# Antibody mutations against propanediol dehydratase

The target is a bacterial propanediol dehydratase, or possibly one domain of it: MYVEQERPTVKIFFHEGPRSAALLRQIGFGLEEEGIPYEAVADSSEDEACGLAWNAARASQMEVGIGIDAGTVALHYAKLDRDRPLLKTAAASDSEEIRVIGTNAGRLVKKLPLKITESIVDKVVK

The starting Fv, numbered sequentially along each chain: VH: QVQLQQSDAELVKPGASVKISCKASGYFFTQFHMHWVKQKPEQGLEWIGYISPSTNGAKYNEKFKGKATLTADKSSSTAYMQLNSLTSEDSAVYFCKMGTTDYWGQGTTLTVSS VL: DIVMTQSQKFMSTSLGNRVSVTCKASQNVKNRLAWFQQKPGQSPKTLIYSASYRDSGVPDRFTGSGSGTDFTLTINNVQSEDLAEYFCQQDKELPLTFGGGTKLEIK

Folding the sequences together gives this model.
Amino acid sequence: MYVEQERPTVKIFFHEGPRSAALLRQIGFGLEEEGIPYEAVADSSEDEACGLAWNAARASQMEVGIGIDAGTVALHYAKLDRDRPLLKTAAASDSEEIRVIGTNAGRLVKKLPLKITESIVDKVVK
Amino acid sequence: QVQLQQSDAELVKPGASVKISCKASGYFFTQFHMHWVKQKPEQGLEWIGYISPSTNGAKYNEKFKGKATLTADKSSSTAYMQLNSLTSEDSAVYFCKMGTTDYWGQGTTLTVSS
Amino acid sequence: DIVMTQSQKFMSTSLGNRVSVTCKASQNVKNRLAWFQQKPGQSPKTLIYSASYRDSGVPDRFTGSGSGTDFTLTINNVQSEDLAEYFCQQDKELPLTFGGGTKLEIK
Repeated sequence: MYVEQERPTVKIFFHEGPRSAALLRQIGFGLEEEGIPYEAVADSSEDEACGLAWNAARASQMEVGIGIDAGTVALHYAKLDRDRPLLKTAAASDSEEIRVIGTNAGRLVKKLPLKITESIVDKVVK
Repeated sequence: QVQLQQSDAELVKPGASVKISCKASGYFFTQFHMHWVKQKPEQGLEWIGYISPSTNGAKYNEKFKGKATLTADKSSSTAYMQLNSLTSEDSAVYFCKMGTTDYWGQGTTLTVSS
Repeated sequence: DIVMTQSQKFMSTSLGNRVSVTCKASQNVKNRLAWFQQKPGQSPKTLIYSASYRDSGVPDRFTGSGSGTDFTLTINNVQSEDLAEYFCQQDKELPLTFGGGTKLEIK
């Protein structure tokens, strides 16, 4: 008997917007670089990236989620406090900074050290 | 770069059906809903509905249920809108639109004349 | 359905002036509001999304502001190419709904 199961993936919940396609592409490159499967879903149930990321993490069998709103990309883990995502960065950040969010999502799944850049360390995330 | 190329203008008789296409490029077609919008001259814009290319599920404005049928073909990255039982009230420009706020197609003019 | 109201159907101004186009939602849409520009004979073009974020390539003289139910598109230093109709749209919930439009004329 074949039983269909949802594949373990990192989930990305995002607001549709002019930046979304480019953001998803870069985040996807980071996850692919780490060899981690992911699924991106347009979602409007939350107003902000933090809530989107937390919901995505809780929907993920890997317990890792990414949320994207118009101004912010957030990385979350299902067992963290909803209001304290693991990482946040501006959606307007360089493509390399955005890719690193995907890389770190993959590294979080694999329990590897996260990549930290100067702009992530130095920034107060909105 | 995102491009949405719609099919050419149509001139059709009342009672007929028409199928308008929207070919997408420059993004991952299955990650975004494709929306459709109606615009009559000197009138506002009306949202018709969307199609999810990944699930082939559609959502419709109640006003357009039974009038419009939305589909997508993943292999060709093309969304379609079929309009049935055409009347003069269906004469309009129809736009496909990537996402809720992103990119618009060039529009397809539909003229229903007796 | 959320009704989007643009109370001014027409506005007239001179080059270099500042104009404000308003949009009111019948219920709270938070920041889920976009502004589109449509020039005669063309398809709509996104100017502003999520109330205040400019789309790529949109001049910074276009700014969006507001939240909740009251929103404003401000055009500073109006140029001749700004002759267009401006629409608001909410994407807080389905069906998506549009304002009736505001036509900007330049003297």

Every structure here is modeled, and every statement about binding is a prediction from those models, not a measurement.

## CDR-H3, CDR-H1 and the CDR-L2 region

Step 1 is VH Asp102Gly + VL Tyr53Phe, in CDR-H3 and CDR-L2. The starting design has no reliable pose, so neither old residue has contacts to report. The pair is expected to help greatly and becomes the incumbent. VL Phe53 lies against target Ala70 and Gly71, while VH Gly102 just grazes target Pro18. Removing a charge beside that nonpolar ring may let the loop settle, though this step cannot separate the mutations.

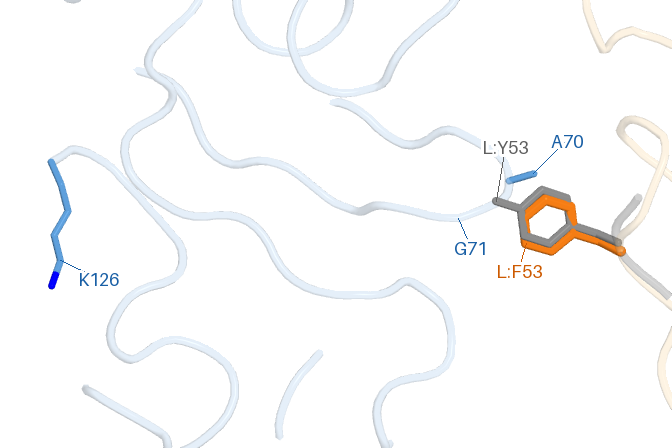
VL Tyr53Phe, with the old side chain in gray, the new one in orange and target Ala70, Gly71 and Lys126 in blue. Throughout, dashed lines are the polar contacts of just the one model drawn; the text goes by what most predictions agree on, which may be fewer bonds.

Step 2, VH Gln31His, changes a CDR-H1 residue resting on target Leu24 and Ala40. It is expected to help, and the incumbent takes it up. Histidine keeps both partners, while VL Lys30 loses touch with target Asp47. The contacts do not explain the gain; perhaps a flat ring suits this nonpolar patch better than a flexible amide.

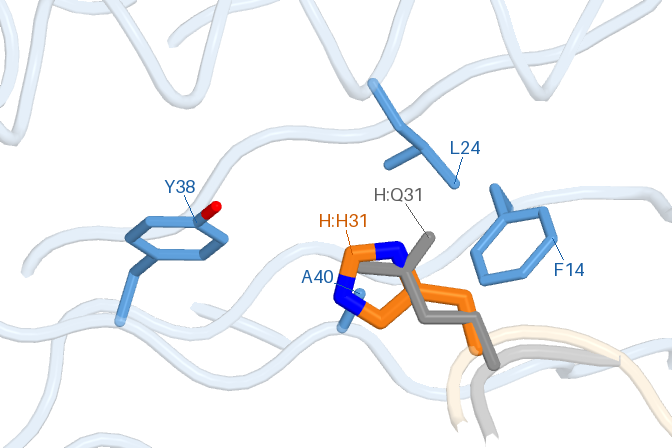
VH Gln31His beside target Phe14, Leu24, Tyr38 and Ala40.

Step 3 combines VH Gly99Phe + VL Tyr49Phe. The CDR-H3 glycine brushes target Glu16, and the framework tyrosine lies across target Pro18, Arg19 and Ala70. Together they are expected to hurt badly, and both are dropped. The model no longer settles on a pose. A phenyl ring may not fit where glycine sat, but the missing tyrosine hydroxyl could also matter.

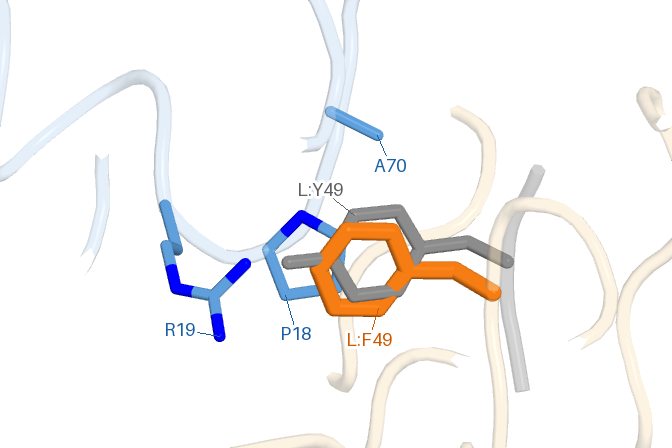
VL Tyr49Phe with target Pro18, Arg19 and Ala70.

Step 4 is VH Phe32Leu in CDR-H1, where the ring touches target Phe14, Glu16, Ser20, Ala21 and Leu24. This mutation is expected to help and joins the incumbent. Leucine retains only Phe14, Ser20 and Ala21, but its neighbors gain: VH Tyr27 reaches target Ala21, VH Phe28 reaches target Phe29, and VH His31 leaves target Ala40 and hydrogen-bonds to target Tyr38. Meanwhile VH Thr101 loses a backbone-to-backbone hydrogen bond with target Glu16, and VL Tyr49 leaves target Arg19. The smaller hydrophobic side chain probably lets CDR-H1 seat better along the target's helix.

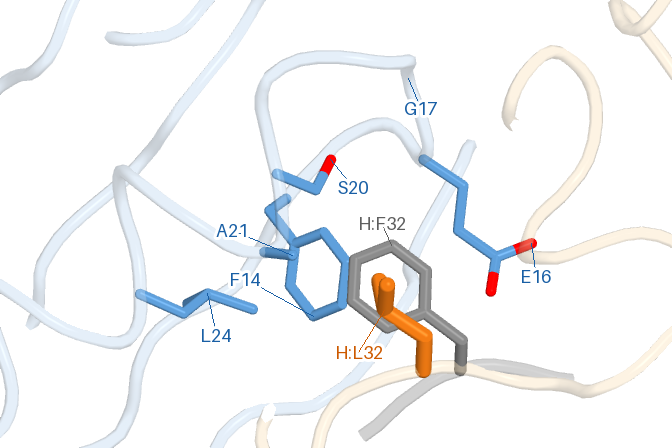
VH Phe32Leu among target Phe14, Glu16, Gly17, Ser20, Ala21 and Leu24.

Step 5, VL Phe53Tyr, restores the hydroxyl to the ring covering target Ala70 and Gly71. It is expected to make little difference, so the incumbent keeps phenylalanine. Tyrosine covers the same residues, suggesting that the ring does the work. By inference, VH Asp102Gly probably supplied most of the gain in step 1.

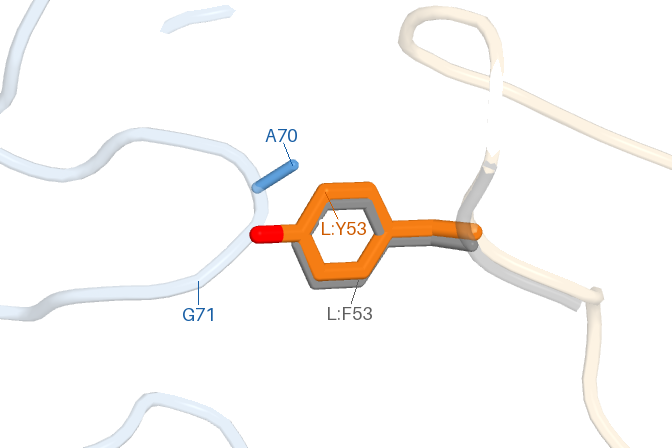
VL Phe53Tyr next to target Ala70 and Gly71.

Step 6 tries VH Thr101Asn + VL Phe53Tyr. The CDR-H3 threonine hydrogen-bonds to the backbone of target Glu16, and the phenylalanine sits on target Ala70 and Gly71. The combination is expected to hurt and is set aside. VL Tyr53 holds those contacts, but VH Asn101 trades the hydrogen bond for contact with target Pro18. Since the tyrosine was neutral alone, asparagine is the likely cause: its amide apparently cannot stand in for threonine's shorter-reaching hydroxyl.

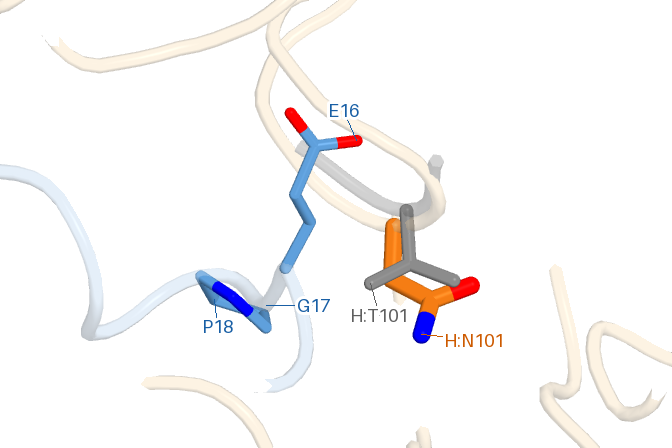
VH Thr101Asn with target Glu16, Gly17 and Pro18.

## CDR-L1, the VL framework and CDR-H3

Step 7, VL Arg32Tyr, replaces a CDR-L1 arginine that lies against target His15 and hydrogen-bonds to it. The change is expected to hurt severely, and arginine stays. No dependable pose emerges. A rigid, neutral ring probably cannot reproduce the reach and hydrogen bonding of the guanidinium group.

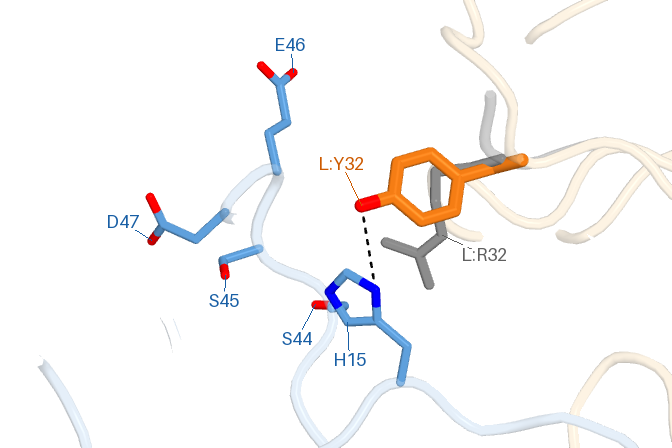
VL Arg32Tyr near target His15, Ser44, Ser45, Glu46 and Asp47.

Step 8 pairs VH Thr100Arg + VL Tyr49Ile. The CDR-H3 threonine presses on target Glu16 and hydrogen-bonds to it through both its own backbone and its hydroxyl, the latter reaching the target backbone. The tyrosine covers target Pro18 and Ala70. This pair is expected to hurt, leaving the incumbent unchanged. VH Arg100 keeps the packing and its own backbone's bond but loses the hydroxyl's, and forms no salt bridge. VL Ile49 keeps both partners, and VH Tyr103 now touches target Pro18. The lost hydrogen bond is a plausible cost, as is the lost aromatic surface.

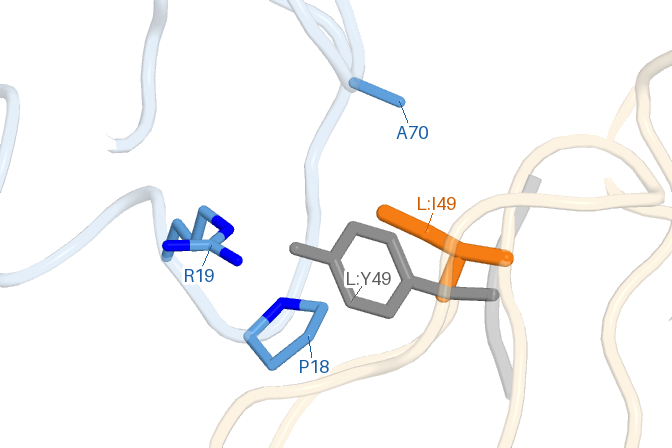
VL Tyr49Ile against target Pro18, Arg19 and Ala70.

Step 9 is VL Lys30Ile + VL Tyr49Ile. In the current model the CDR-L1 lysine touches target Asp47 again and forms a salt bridge with it, while the tyrosine rests on target Pro18 and Ala70. These mutations are expected to hurt a great deal, and neither is kept. Both isoleucines keep the packing partners, but the salt bridge is gone. Leaving a carboxylate against a hydrocarbon is probably costly, although the share due to VL Ile49 is unknown.

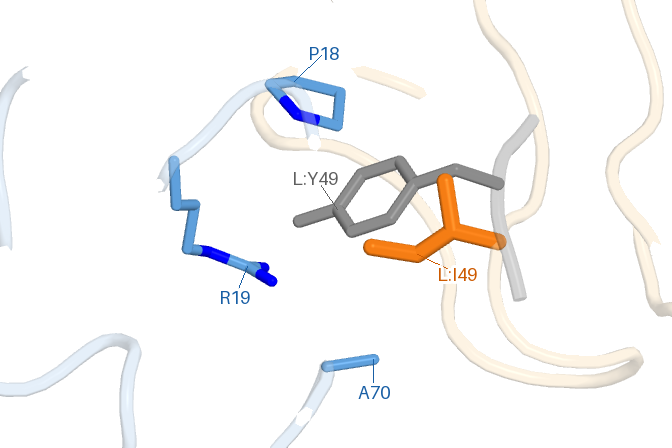
VL Tyr49Ile, shown with target Pro18, Arg19 and Ala70.

Step 10, VL Arg32Lys, returns to the arginine that packs and hydrogen-bonds against target His15. Lysine is expected to hurt heavily and is discarded. As with tyrosine, the pose becomes uncertain. Positive charge alone seems insufficient; the site appears to need arginine's length and flat array of hydrogen-bond donors.

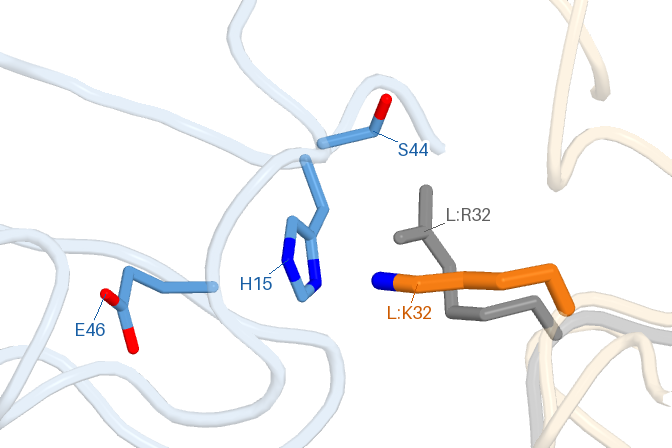
VL Arg32Lys beside target His15, Ser44 and Glu46.

Step 11, VL Lys30Arg, alters the residue salt-bridged to target Asp47. It is expected to hurt sharply, so lysine remains. Arginine preserves the packing and salt bridge and adds a hydrogen bond to the backbone of target Ser44. Across the interface, however, VH His33 loses its packing and backbone hydrogen bond with target Glu16, and VH Thr100 loses its bond to that residue's backbone. The larger group may shift the whole Fv, sacrificing central contacts for a peripheral one.

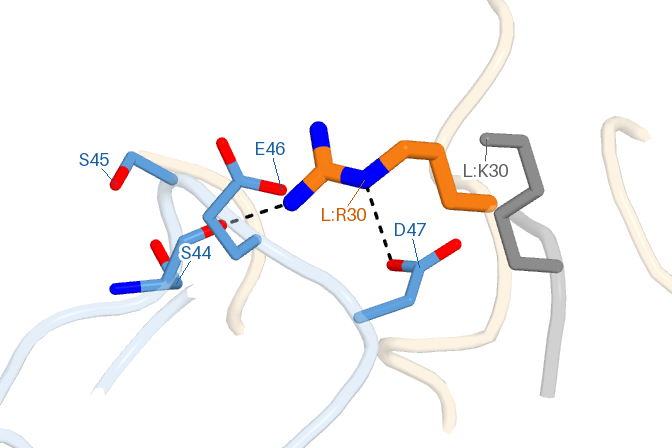
VL Lys30Arg near target Ser44, Ser45, Glu46 and Asp47.

## CDR-H1 and the contacts around target Glu16

Step 12 is VH Tyr27Arg, at a CDR-H1 ring leaning on target Ala21. The substitution is expected to hurt greatly and goes no further. Arginine finds no lasting partner, and the loop's contacts reshuffle. VH Phe28 leaves target Arg25 and Phe29, and VH His31 exchanges its hydrogen bond to target Tyr38 for contact with target Ala40. New contacts, from VH Phe29 to target Ala21 and a hydrogen bond from VH Tyr103 to the target Pro18 backbone, evidently do not compensate. The tyrosine may hold CDR-H1 in place against the helix.

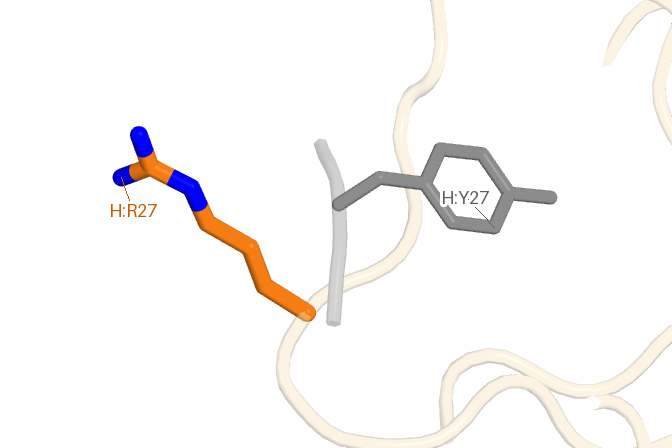
VH Tyr27Arg, with the old binder overlaid on the new pose and no target residue near enough to draw.

Step 13 brings VH Phe28Ile + VH Thr100Ser. The CDR-H1 phenylalanine touches target Arg25 and Phe29, and the threonine packs and hydrogen-bonds against target Glu16. The two together are expected to help, giving a new incumbent. VH Ile28 makes no consistent target contact, and VH Ser100 keeps the hydrogen bonds without the packing. Lost contacts do not explain a gain. Trimming bulk may ease the fit, but neither mutation can be credited alone.

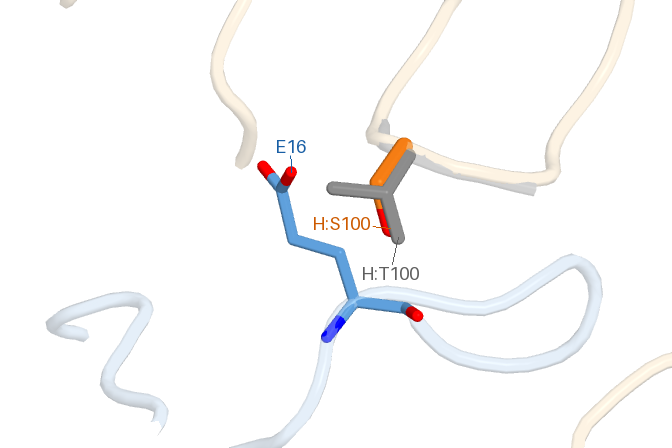
VH Thr100Ser at target Glu16.

Step 14 tries VH Ser100Pro + VL Asp91Thr. The serine hydrogen-bonds to target Glu16, and the CDR-L3 aspartate only skims target Glu16 and Ser44. The pair is expected to hurt badly and is not retained. VH Pro100 merely packs on Glu16, and VL Thr91 has no stable contact. VH His35 loses its hydrogen bond to target Glu16 and VH His31 its bond to target Tyr38, while new ones join VH His33 to target Glu16 and VL Tyr49 to target Arg19. Proline has neither a backbone NH nor a hydroxyl, which offers a likely explanation, though the VL change may contribute.

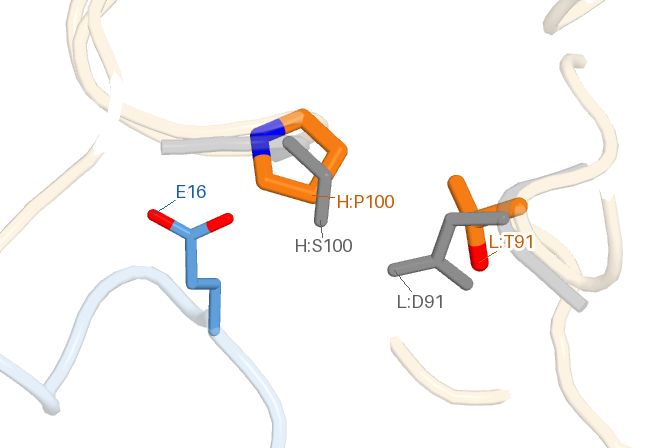
VH Ser100Pro + VL Asp91Thr with target Glu16.

Step 15 is VH His31Tyr + VH Leu32Asn. The histidine touches target Leu24 and Tyr38, hydrogen-bonding to the latter, and the leucine nestles against target Phe14, Ser20 and Ala21. A large loss is predicted: the pair is expected to hurt, and the incumbent stands. VH Tyr31 sits on target Leu24 and Ala40 without the Tyr38 bond, and VH Asn32 replaces its packing with a hydrogen bond to target Ser20. VH His33 gains a bond to target Glu16, but VH Ser100 loses its bond to that residue's backbone and VL Arg32 its bond to target His15. An amide probably suits this largely nonpolar pocket poorly, and the bigger ring may add strain.

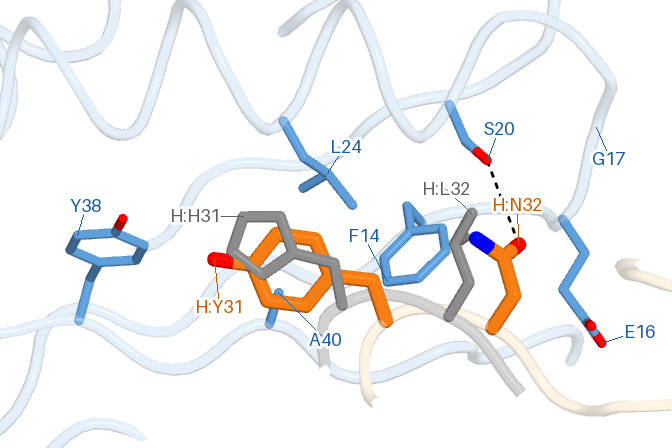
VH His31Tyr + VH Leu32Asn among target Phe14, Glu16, Gly17, Ser20, Leu24, Tyr38 and Ala40.

Step 16 combines VH Ser100Leu + VL Asp91Ile, replacing the serine bonded to target Glu16 and the aspartate lightly touching target Glu16 and Ser44. They are expected to hurt severely, and both are rejected. The model yields no trustworthy pose. Branched hydrocarbons may crowd the glutamate and deprive it of polar partners, but their separate effects are unresolved.

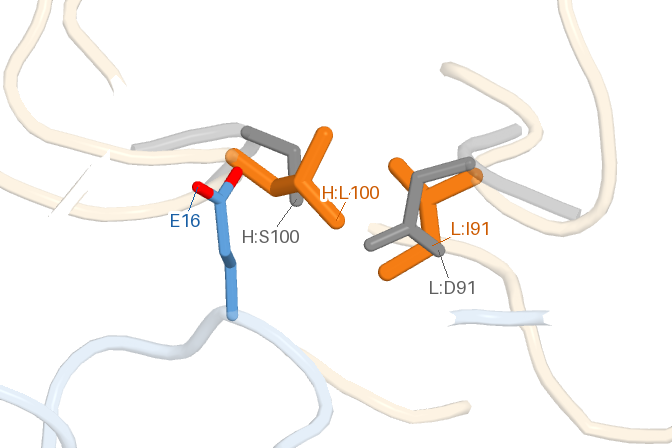
VH Ser100Leu + VL Asp91Ile around target Glu16.

## The whole interface

The best design is the incumbent from step 13, carrying VH Phe28Ile + Gln31His + Phe32Leu + Thr100Ser + Asp102Gly and VL Tyr53Phe. Its interface is confidently modeled, and it is predicted to bind far better than the start.

Its sequence: VH: QVQLQQSDAELVKPGASVKISCKASGYIFTHLHMHWVKQKPEQGLEWIGYISPSTNGAKYNEKFKGKATLTADKSSSTAYMQLNSLTSEDSAVYFCKMGSTGYWGQGTTLTVSS VL: DIVMTQSQKFMSTSLGNRVSVTCKASQNVKNRLAWFQQKPGQSPKTLIYSASFRDSGVPDRFTGSGSGTDFTLTINNVQSEDLAEYFCQQDKELPLTFGGGTKLEIK

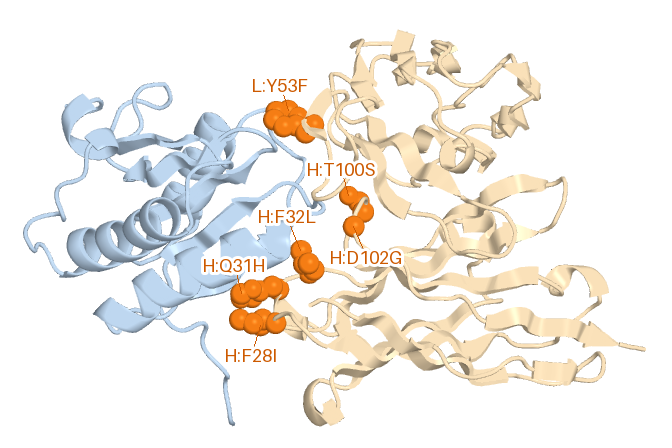
The final complex, with the target in pale blue, the binder in pale orange and side chains that differ from the start as orange spheres.

The predictions favor a compact polar network around target Glu16, built from VH His33, His35 and a small hydroxyl residue at VH 100. They also favor threonine over asparagine at VH 101 and glycine at VH 102. Every variant with arginine, proline or leucine at VH 100, or phenylalanine at VH 99, fares worse, though each carries a second mutation.

Along the target's helix and neighboring strands, the models prefer VH Tyr27 on Ala21, VH His31 on Leu24 and Tyr38, and a medium-sized hydrophobic residue, VH Leu32, against Phe14, Ser20 and Ala21. An aromatic ring at VH 28 appears dispensable.

In VL, the predictions favor Arg32 at target His15 and Lys30 at target Asp47, and swapping arginine and lysine at either site is expected to hurt greatly. VL Tyr49 and Asp55 cover target Pro18, while either phenylalanine or tyrosine at VL 53 suits target Ala70 and Gly71. Above all, the models argue against added bulk near target Glu16 and against peripheral contacts gained at the expense of its hydrogen bonds.